Designing a nanobody against a helical face of 5-carboxymethyl-2-hydroxymuconate Delta-isomerase

A helical surface rich in alanine and threonine gives a binder little to grip. Its short side chains offer only small nonpolar patches, and charged groups interrupt them. This is the problem posed by a site on 5-carboxymethyl-2-hydroxymuconate Delta-isomerase from Streptomyces, here the target of a 115-residue nanobody. All structures and binding outcomes below are computed rather than measured.

The target sequence is: MPHLVLEYSGNVRDSFDPTAVLAEVHTALTTAGGFRPQDFKSRAVRLDTYAVGDGSREQSFANLDVRTFAGKSPETKAALAEAALAVLTRAFAQTMSETSCDVSVQVTELDRASYARARSEHA

The starting nanobody sequence is: QVQLQESGGGLVQAGGSLRLSCAVSGITFSDYSMYWYRQAPGKQRELVAIIMSSGLAFYADSAKGRFTISRDNTKNTVYLQMDNLKPEDTAVYYCNAFNKRGQYWGQGTQVTVSS

Structure prediction before any mutation:
Amino acid sequence: MPHLVLEYSGNVRDSFDPTAVLAEVHTALTTAGGFRPQDFKSRAVRLDTYAVGDGSREQSFANLDVRTFAGKSPETKAALAEAALAVLTRAFAQTMSETSCDVSVQVTELDRASYARARSEHA
Amino acid sequence: QVQLQESGGGLVQAGGSLRLSCAVSGITFSDYSMYWYRQAPGKQRELVAIIMSSGLAFYADSAKGRFTISRDNTKNTVYLQMDNLKPEDTAVYYCNAFNKRGQYWGQGTQVTVSS
Repeated sequence: MPHLVLEYSGNVRDSFDPTAVLAEVHTALTTAGGFRPQDFKSRAVRLDTYAVGDGSREQSFANLDVRTFAGKSPETKAALAEAALAVLTRAFAQTMSETSCDVSVQVTELDRASYARARSEHA
Repeated sequence: QVQLQESGGGLVQAGGSLRLSCAVSGITFSDYSMYWYRQAPGKQRELVAIIMSSGLAFYADSAKGRFTISRDNTKNTVYLQMDNLKPEDTAVYYCNAFNKRGQYWGQGTQVTVSS
């Protein structure tokens, strides 16, 4: 743990390597939250089907969900969200400059009691 | 026109200290979090330290215990005090101002730590 989900609307203008963006997010979250780099499980999804607002004008969006165990201070969660947002606003800079674009980060806390994991390698 | 101007870099012996400054104009500085990044030749840019608009600071593992980030909102300036410098700290250091409304970069200042 943690698990990261980056989702973005297919109309974004930027051309980036999603794996490189996720790697930069990992380093930012490590600094802000003290995660170990080897613990991240991340995915990025470009969405073909989406709806933004009331549909009265074209918009784009990107959202990162940082799923982590409960117990972090409010200050740490704010730093995690902001540090990741700084990465995303760079990754989507062209979209943000050329369109109406919403970029957001959320930290989703999980209860350890409802989380189960199995691994196939020794640590 | 937004400007971030780093200063305080230079050549220093291992074990020495430097204090980097980044003077900011063209934004409401107190609304921004300030970041220090560094990039060595041929390496990926890495985040070194963060100071939130609230004043709360965070550090990469490579910086903990040796570097201190601080800000002076009356002078629109962020600082990075770097102590016990090592050759692996050699890089161009960049300041970055960030909030929900904008992100801005300085031009960078070279830090070279000789053994």

Numbering is sequential along each chain and follows no antibody scheme. In the starting model, S33 and Y35 of the binder's CDR1 loop hydrogen bond to target E82, while F98 of CDR3 lies against target E82, L85, A86 and T89. CDR2 contributes the nonpolar side chains of I50, M52, L56 and F58. Binder Y37, Q103 and W105 gather around target R90.

The first design carries F98->K in CDR3. Per the model, this mutation probably impairs recognition of the target severely. The phenylalanine covers a largely nonpolar stretch of helix around target L85 and A86, whereas the lysine variant cannot be placed reliably. A flexible, charged chain is presumably a poor substitute for the ring, even with target E82 nearby.

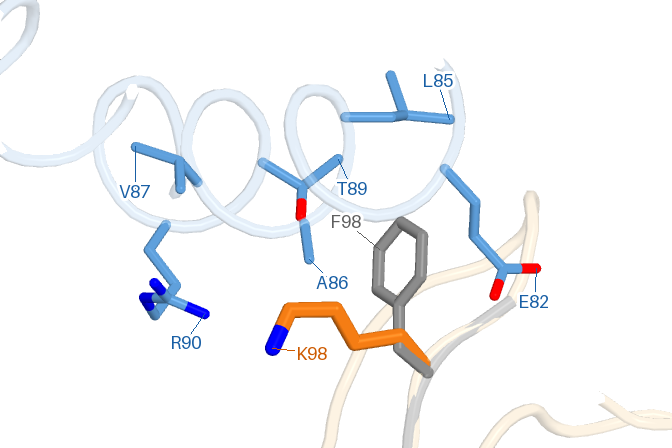
F98->K is laid onto the earlier pose near target E82, L85, A86 and T89, with the old side chain gray, the new one orange and target residues blue. In every panel, a dashed line is a polar contact in that particular model; the text counts only contacts that most of the models share.

The next design makes the mutation F98->L. This variant is predicted to bind much less tightly than the running best, which is still the starting sequence. Leucine keeps the position nonpolar, yet no dependable binding mode emerges. Together with the lysine result, this suggests that the patch needs the breadth or flatness of a ring as well as hydrophobicity.

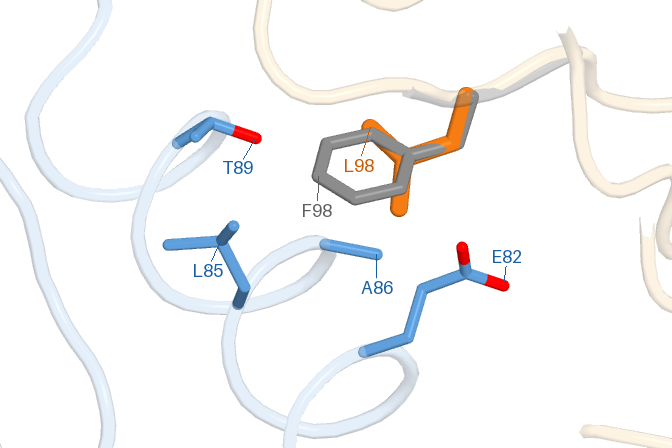
F98->L is laid onto the earlier pose beside target E82, L85, A86 and T89.

After Y35->R in CDR1, predicted binding is far worse than that of the running best. The tyrosine hydrogen bonds to target E82 and rests against target A83. Arginine could in principle pair with the glutamate, but the variant has no well-defined position on the target, so complementary charge does not seem to replace the tyrosine's fit.

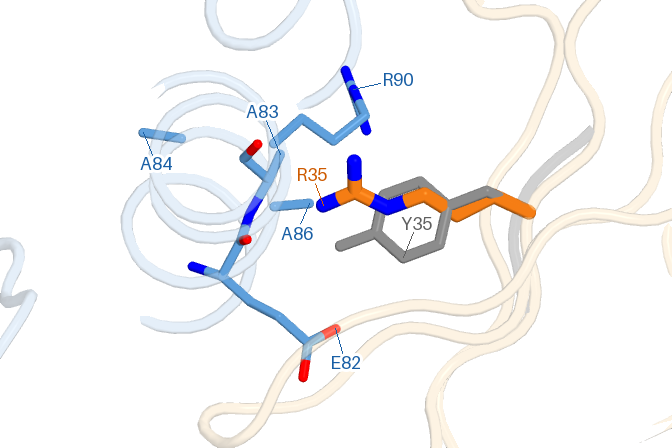
Y35->R is laid onto the earlier pose near target E82, A83, A86 and R90.

The model indicates that L56->Q, in CDR2, greatly strengthens the interface. The leucine lies against target E75, which the glutamine only grazes. No new contact explains the gain, although a polar amide may be better suited than a hydrocarbon to the surroundings of a carboxylate. The mutation is carried forward in a new running best.

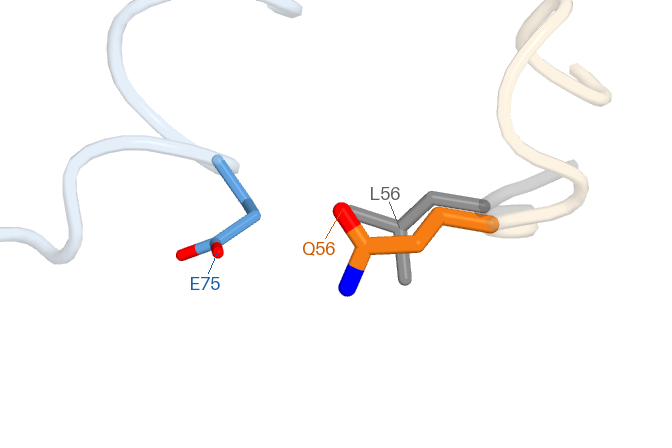
L56->Q is shown beside target E75.

Benchmarked against the running best, the CDR1 variant S33->I ranks far lower for predicted binding. The serine donates a hydrogen bond to target E82. Isoleucine removes the donor and adds branched, nonpolar bulk beside the charge, either of which could explain why the model no longer settles on a complex.

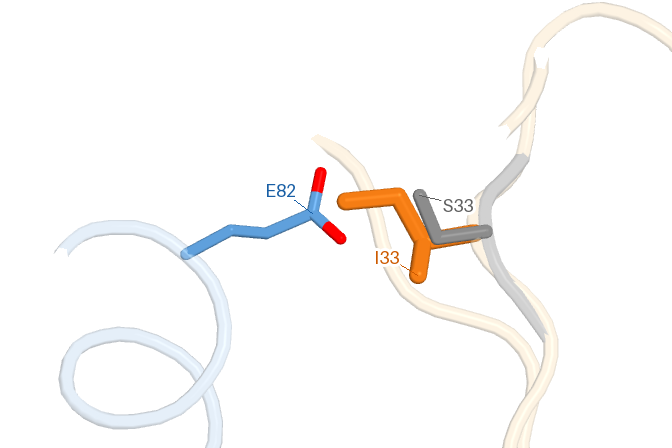
S33->I is laid onto the earlier pose beside target E82.

According to the model, F58->N probably harms recognition of the target considerably. In this background the CDR2 phenylalanine spans target A32, T76 and A79. Asparagine keeps contact with A32 and hydrogen bonds to its backbone, but no longer reaches the others. The new bond may not repay the cost of drawing an amide out of water, and the mutation is dropped.

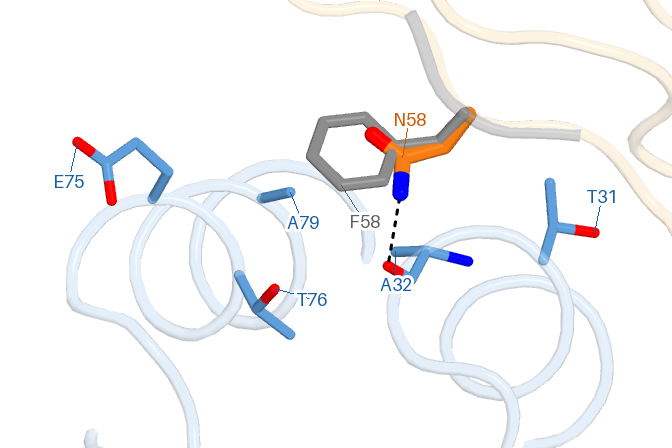
F58->N is shown with target T31, A32, T76 and A79.

The F58->G variant is expected to bind more tightly than the running best. Glycine gives up the ring's contacts and only brushes target T27 and T31, and the nanobody shifts on the site. Binder Y35 leaves target E82 and A83 for A86, binder Y37 gains contact with target R90, and binder Q44 hydrogen bonds to the backbone of target S15. Binder R45 also moves away from the like charge of target R90. The benefit probably comes from this reseating more than from any contact of the glycine itself. G58 joins Q56 in the running best.

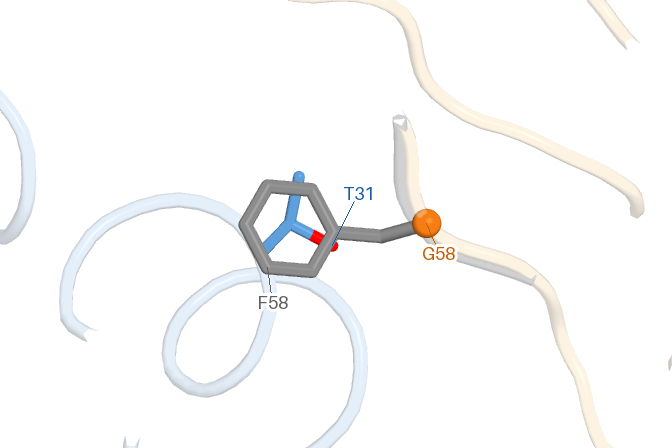
F58->G is shown near target T31, with the old binder laid onto the new pose.

With A57->I in CDR2, computed binding is worse than that of the running best. Both side chains make only marginal contact with target T31. Elsewhere, binder Y37 and Q56 gain hydrogen bonds to target E24 and the A32 backbone, respectively, and binder Q103 meets target R90, while binder M52 loses target A83. These mixed changes do not clearly explain the decline, and the mutation is set aside.

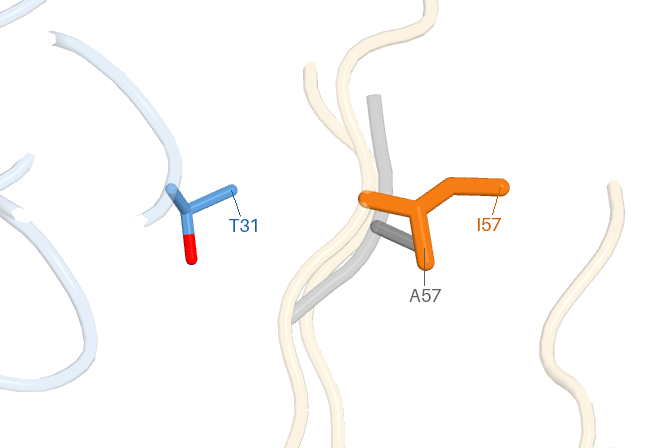
A57->I is shown beside target T31.

In the model, M52->F weakens the interface. At this CDR2 position the ring touches the same residues as the methionine, target T31, A32 and A83. Binder Y37 and Q103 gain contacts with target E24 and R90, respectively, but binder L47 loses its backbone hydrogen bond to E24 and binder I50 parts from T31. The stiffer side chain may disturb its neighbours in this arrangement. The running best is unchanged.

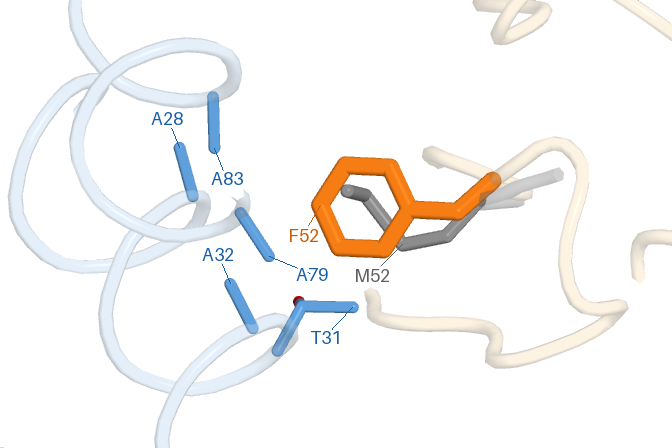
M52->F is shown among target T31, A32, A79 and A83.

Set against the running best, the combined M52->F/A57->I variant ranks higher for predicted binding. The nanobody shifts again, bringing F52 against target A32, A79 and E82, while I57 makes no lasting contact with the target. Binder Y35 recovers its hydrogen bond to target E82, binder L47 moves from target E24 to A28 and T31, and the bond from binder Q44 to target S15 disappears. Since each mutation is unfavorable alone, the gain belongs to the pair; perhaps the isoleucine shapes the loop so that the ring can lie on the small alanine side chains. Both mutations are carried forward.

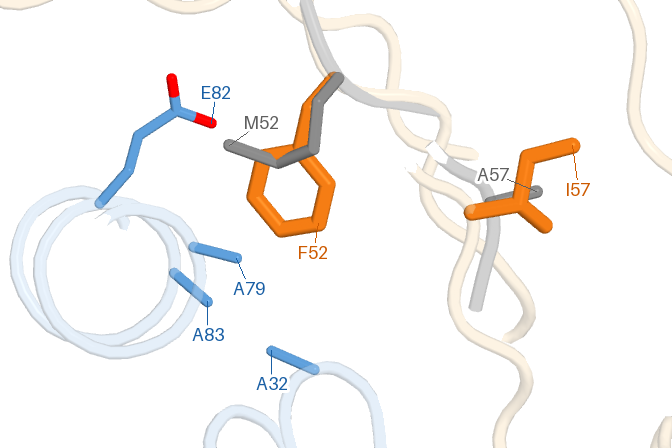
M52->F/A57->I is shown with target A32, A79, E82 and A83, with the old binder laid onto the new pose.

Per the model, S33->R/F52->M probably causes a large loss of recognition. The design replaces both the serine bonded to target E82 and the ring over target A32 and A79, and no reliable complex results. Arginine may be too long for the serine's place, and restoring methionine breaks up the F52 and I57 pairing, so the loss cannot be assigned to one mutation alone.

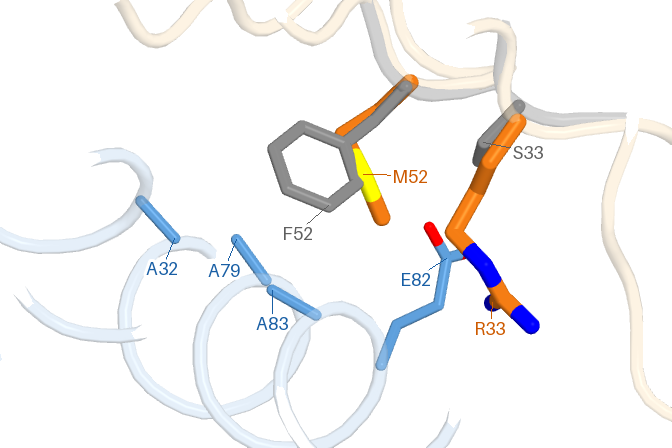
S33->R/F52->M is laid onto the earlier pose near target A32, A79, E82 and A83.

The S33->R/F98->I variant is predicted to bind far less tightly than the running best. The hydroxyl at target E82 and the ring over target L85 and A86 are removed together, and the binder's placement becomes uncertain. The result agrees with earlier substitutions at both positions, though their separate contributions here are unknown.

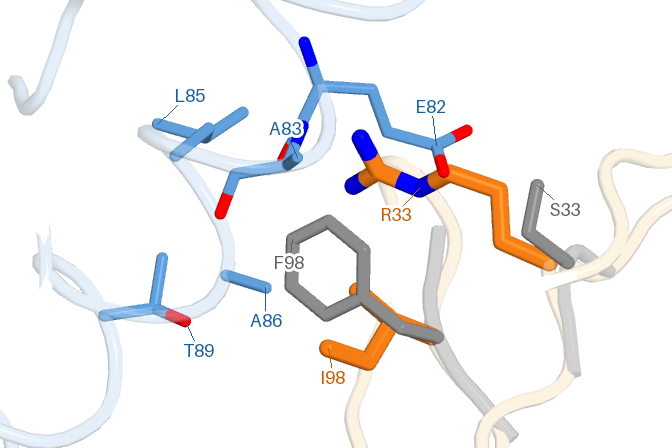
S33->R/F98->I is laid onto the earlier pose near target E82, L85, A86 and T89.

Following Y35->K, modelled binding is much worse than that of the running best. The tyrosine now lies across target A83 and A86 while bonding to E82, whereas the lysine variant finds no convincing orientation. Like arginine, lysine offers the glutamate an opposite charge but presumably cannot cover the alanines as the ring does.

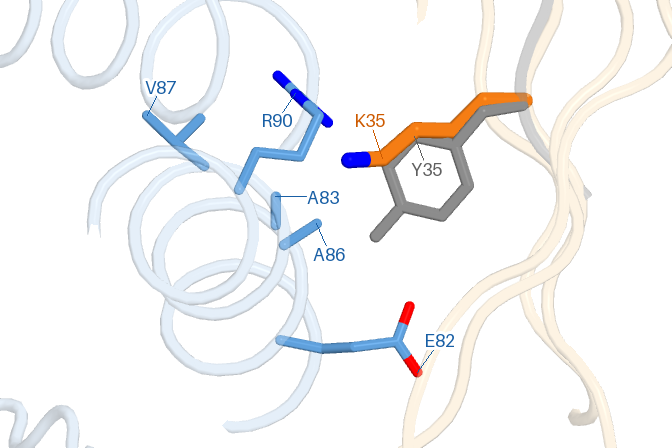
Y35->K is laid onto the earlier pose near target E82, A83, A86 and R90.

The model finds that Y35->S/G58->P sharply weakens the interface, and the variant's contacts cannot be assigned with confidence. Serine retains a hydroxyl but is probably too short to reach target E82 or cover A83 and A86. Proline restricts the backbone where glycine lay lightly against target T31. Either mutation, or both, could be responsible.

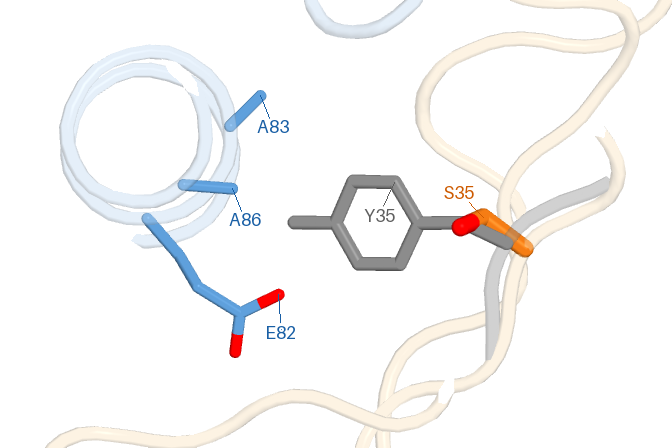
Y35->S is laid onto the earlier pose beside target E82, A83 and A86.

Compared with the running best, the CDR2 variant I50->Y ranks far lower for predicted binding. The isoleucine rests on target T31, and with tyrosine the model yields no trustworthy arrangement. A likely reason is that the longer, rigid side chain has too little room against the helix.

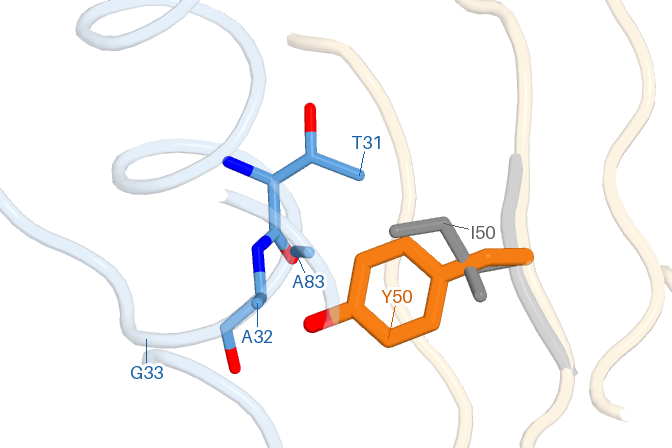
I50->Y is laid onto the earlier pose near target T31, A32, G33 and A83.

By the model's account, S33->P probably impairs recognition severely. Proline cannot donate the serine's hydrogen bond to target E82 and may also distort CDR1, and the binding mode is left unresolved. As with isoleucine, the result suggests that a small polar donor suits this position.

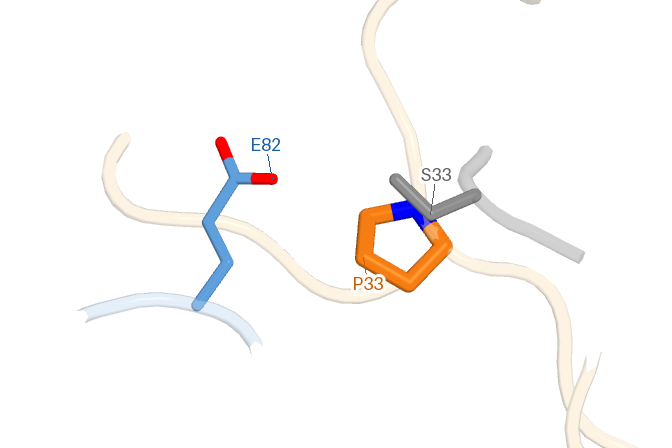
S33->P is shown beside target E82.

The Q56->R variant is computed to bind about as tightly as the running best. In the current arrangement the glutamine lies against target E75. Arginine instead hydrogen bonds to target T76 and the A32 backbone and rests on T76 and A79. The added contacts bring no clear advantage, perhaps because ordering and desolvating a long, charged chain offsets them. Q56 is retained.

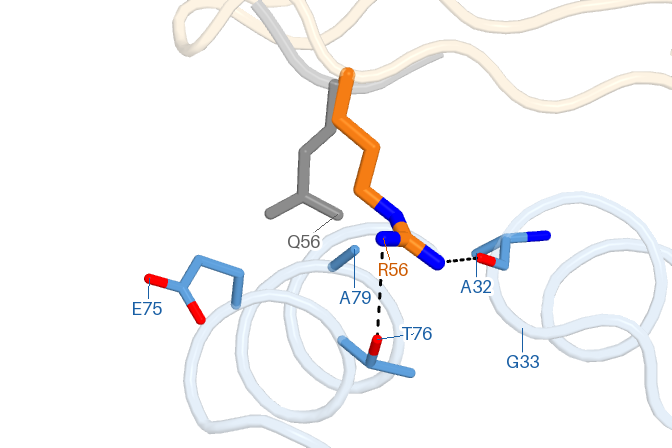
Q56->R is shown with target A32, E75, T76 and A79.

After Y35->H, expected binding is far worse than that of the running best, and the variant has no clearly preferred seat on the target. Histidine is aromatic and can hydrogen bond, but it is shorter and more polar than tyrosine. It may be unable to reach target E82 while also covering A83 and A86.

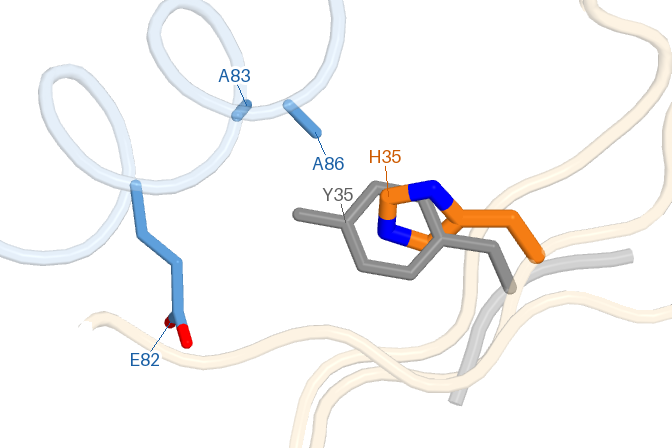
Y35->H is shown with target E82, A83 and A86.

The model suggests that Q103->Y, in CDR3, leaves the strength of the interface about the same. The glutamine hydrogen bonds to target T89 and lies along target R90, whereas tyrosine only skims target T89 and A93. The glutamine's contacts therefore appear to be dispensable, but the mutation offers no gain and is not kept.

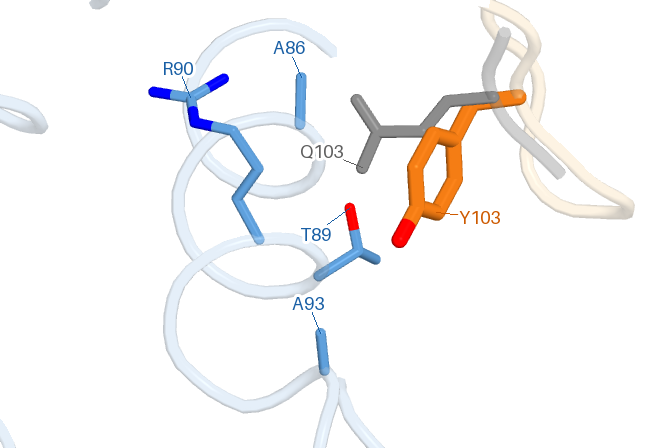
Q103->Y is shown near target A86, T89, R90 and A93.

The best design overall carries M52->F/L56->Q/A57->I/F58->G, all in CDR2. Its predicted binding is far better than that of the starting nanobody, and its interface is modelled with confidence.

The final sequence is: QVQLQESGGGLVQAGGSLRLSCAVSGITFSDYSMYWYRQAPGKQRELVAIIFSSGQIGYADSAKGRFTISRDNTKNTVYLQMDNLKPEDTAVYYCNAFNKRGQYWGQGTQVTVSS

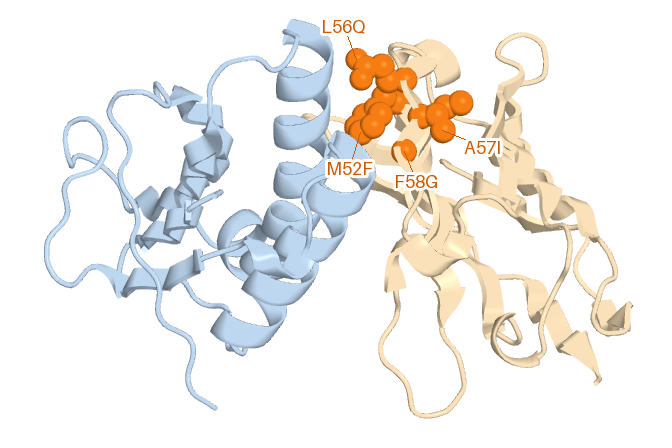
The final complex is shown with the target pale blue, the binder pale orange and the side chains that differ from the start as orange spheres.

The predictions favor a binder anchored on the target helix running from E82 to R90. They call for a small hydroxyl at binder position 33 to bond to target E82, a tyrosine at 35 to reach the same glutamate across target A83 and A86, and a phenylalanine at 98 over target L85, A86 and T89. Binder Y37 and W105 meet target R90, and binder L47 rests on target A28 and T31, although these framework positions are untested. In CDR2, the favored combination is isoleucine at 50, a polar side chain at 56, glycine at 58, and phenylalanine at 52 together with isoleucine at 57. Arginine at 56 and tyrosine at 103 are tolerated.

The predictions disfavor replacing S33, Y35 or F98, even with a positive charge that might seem to complement target E82. They also weigh against tyrosine at 50, leucine at 56, asparagine at 58, and either F52 or I57 without its partner.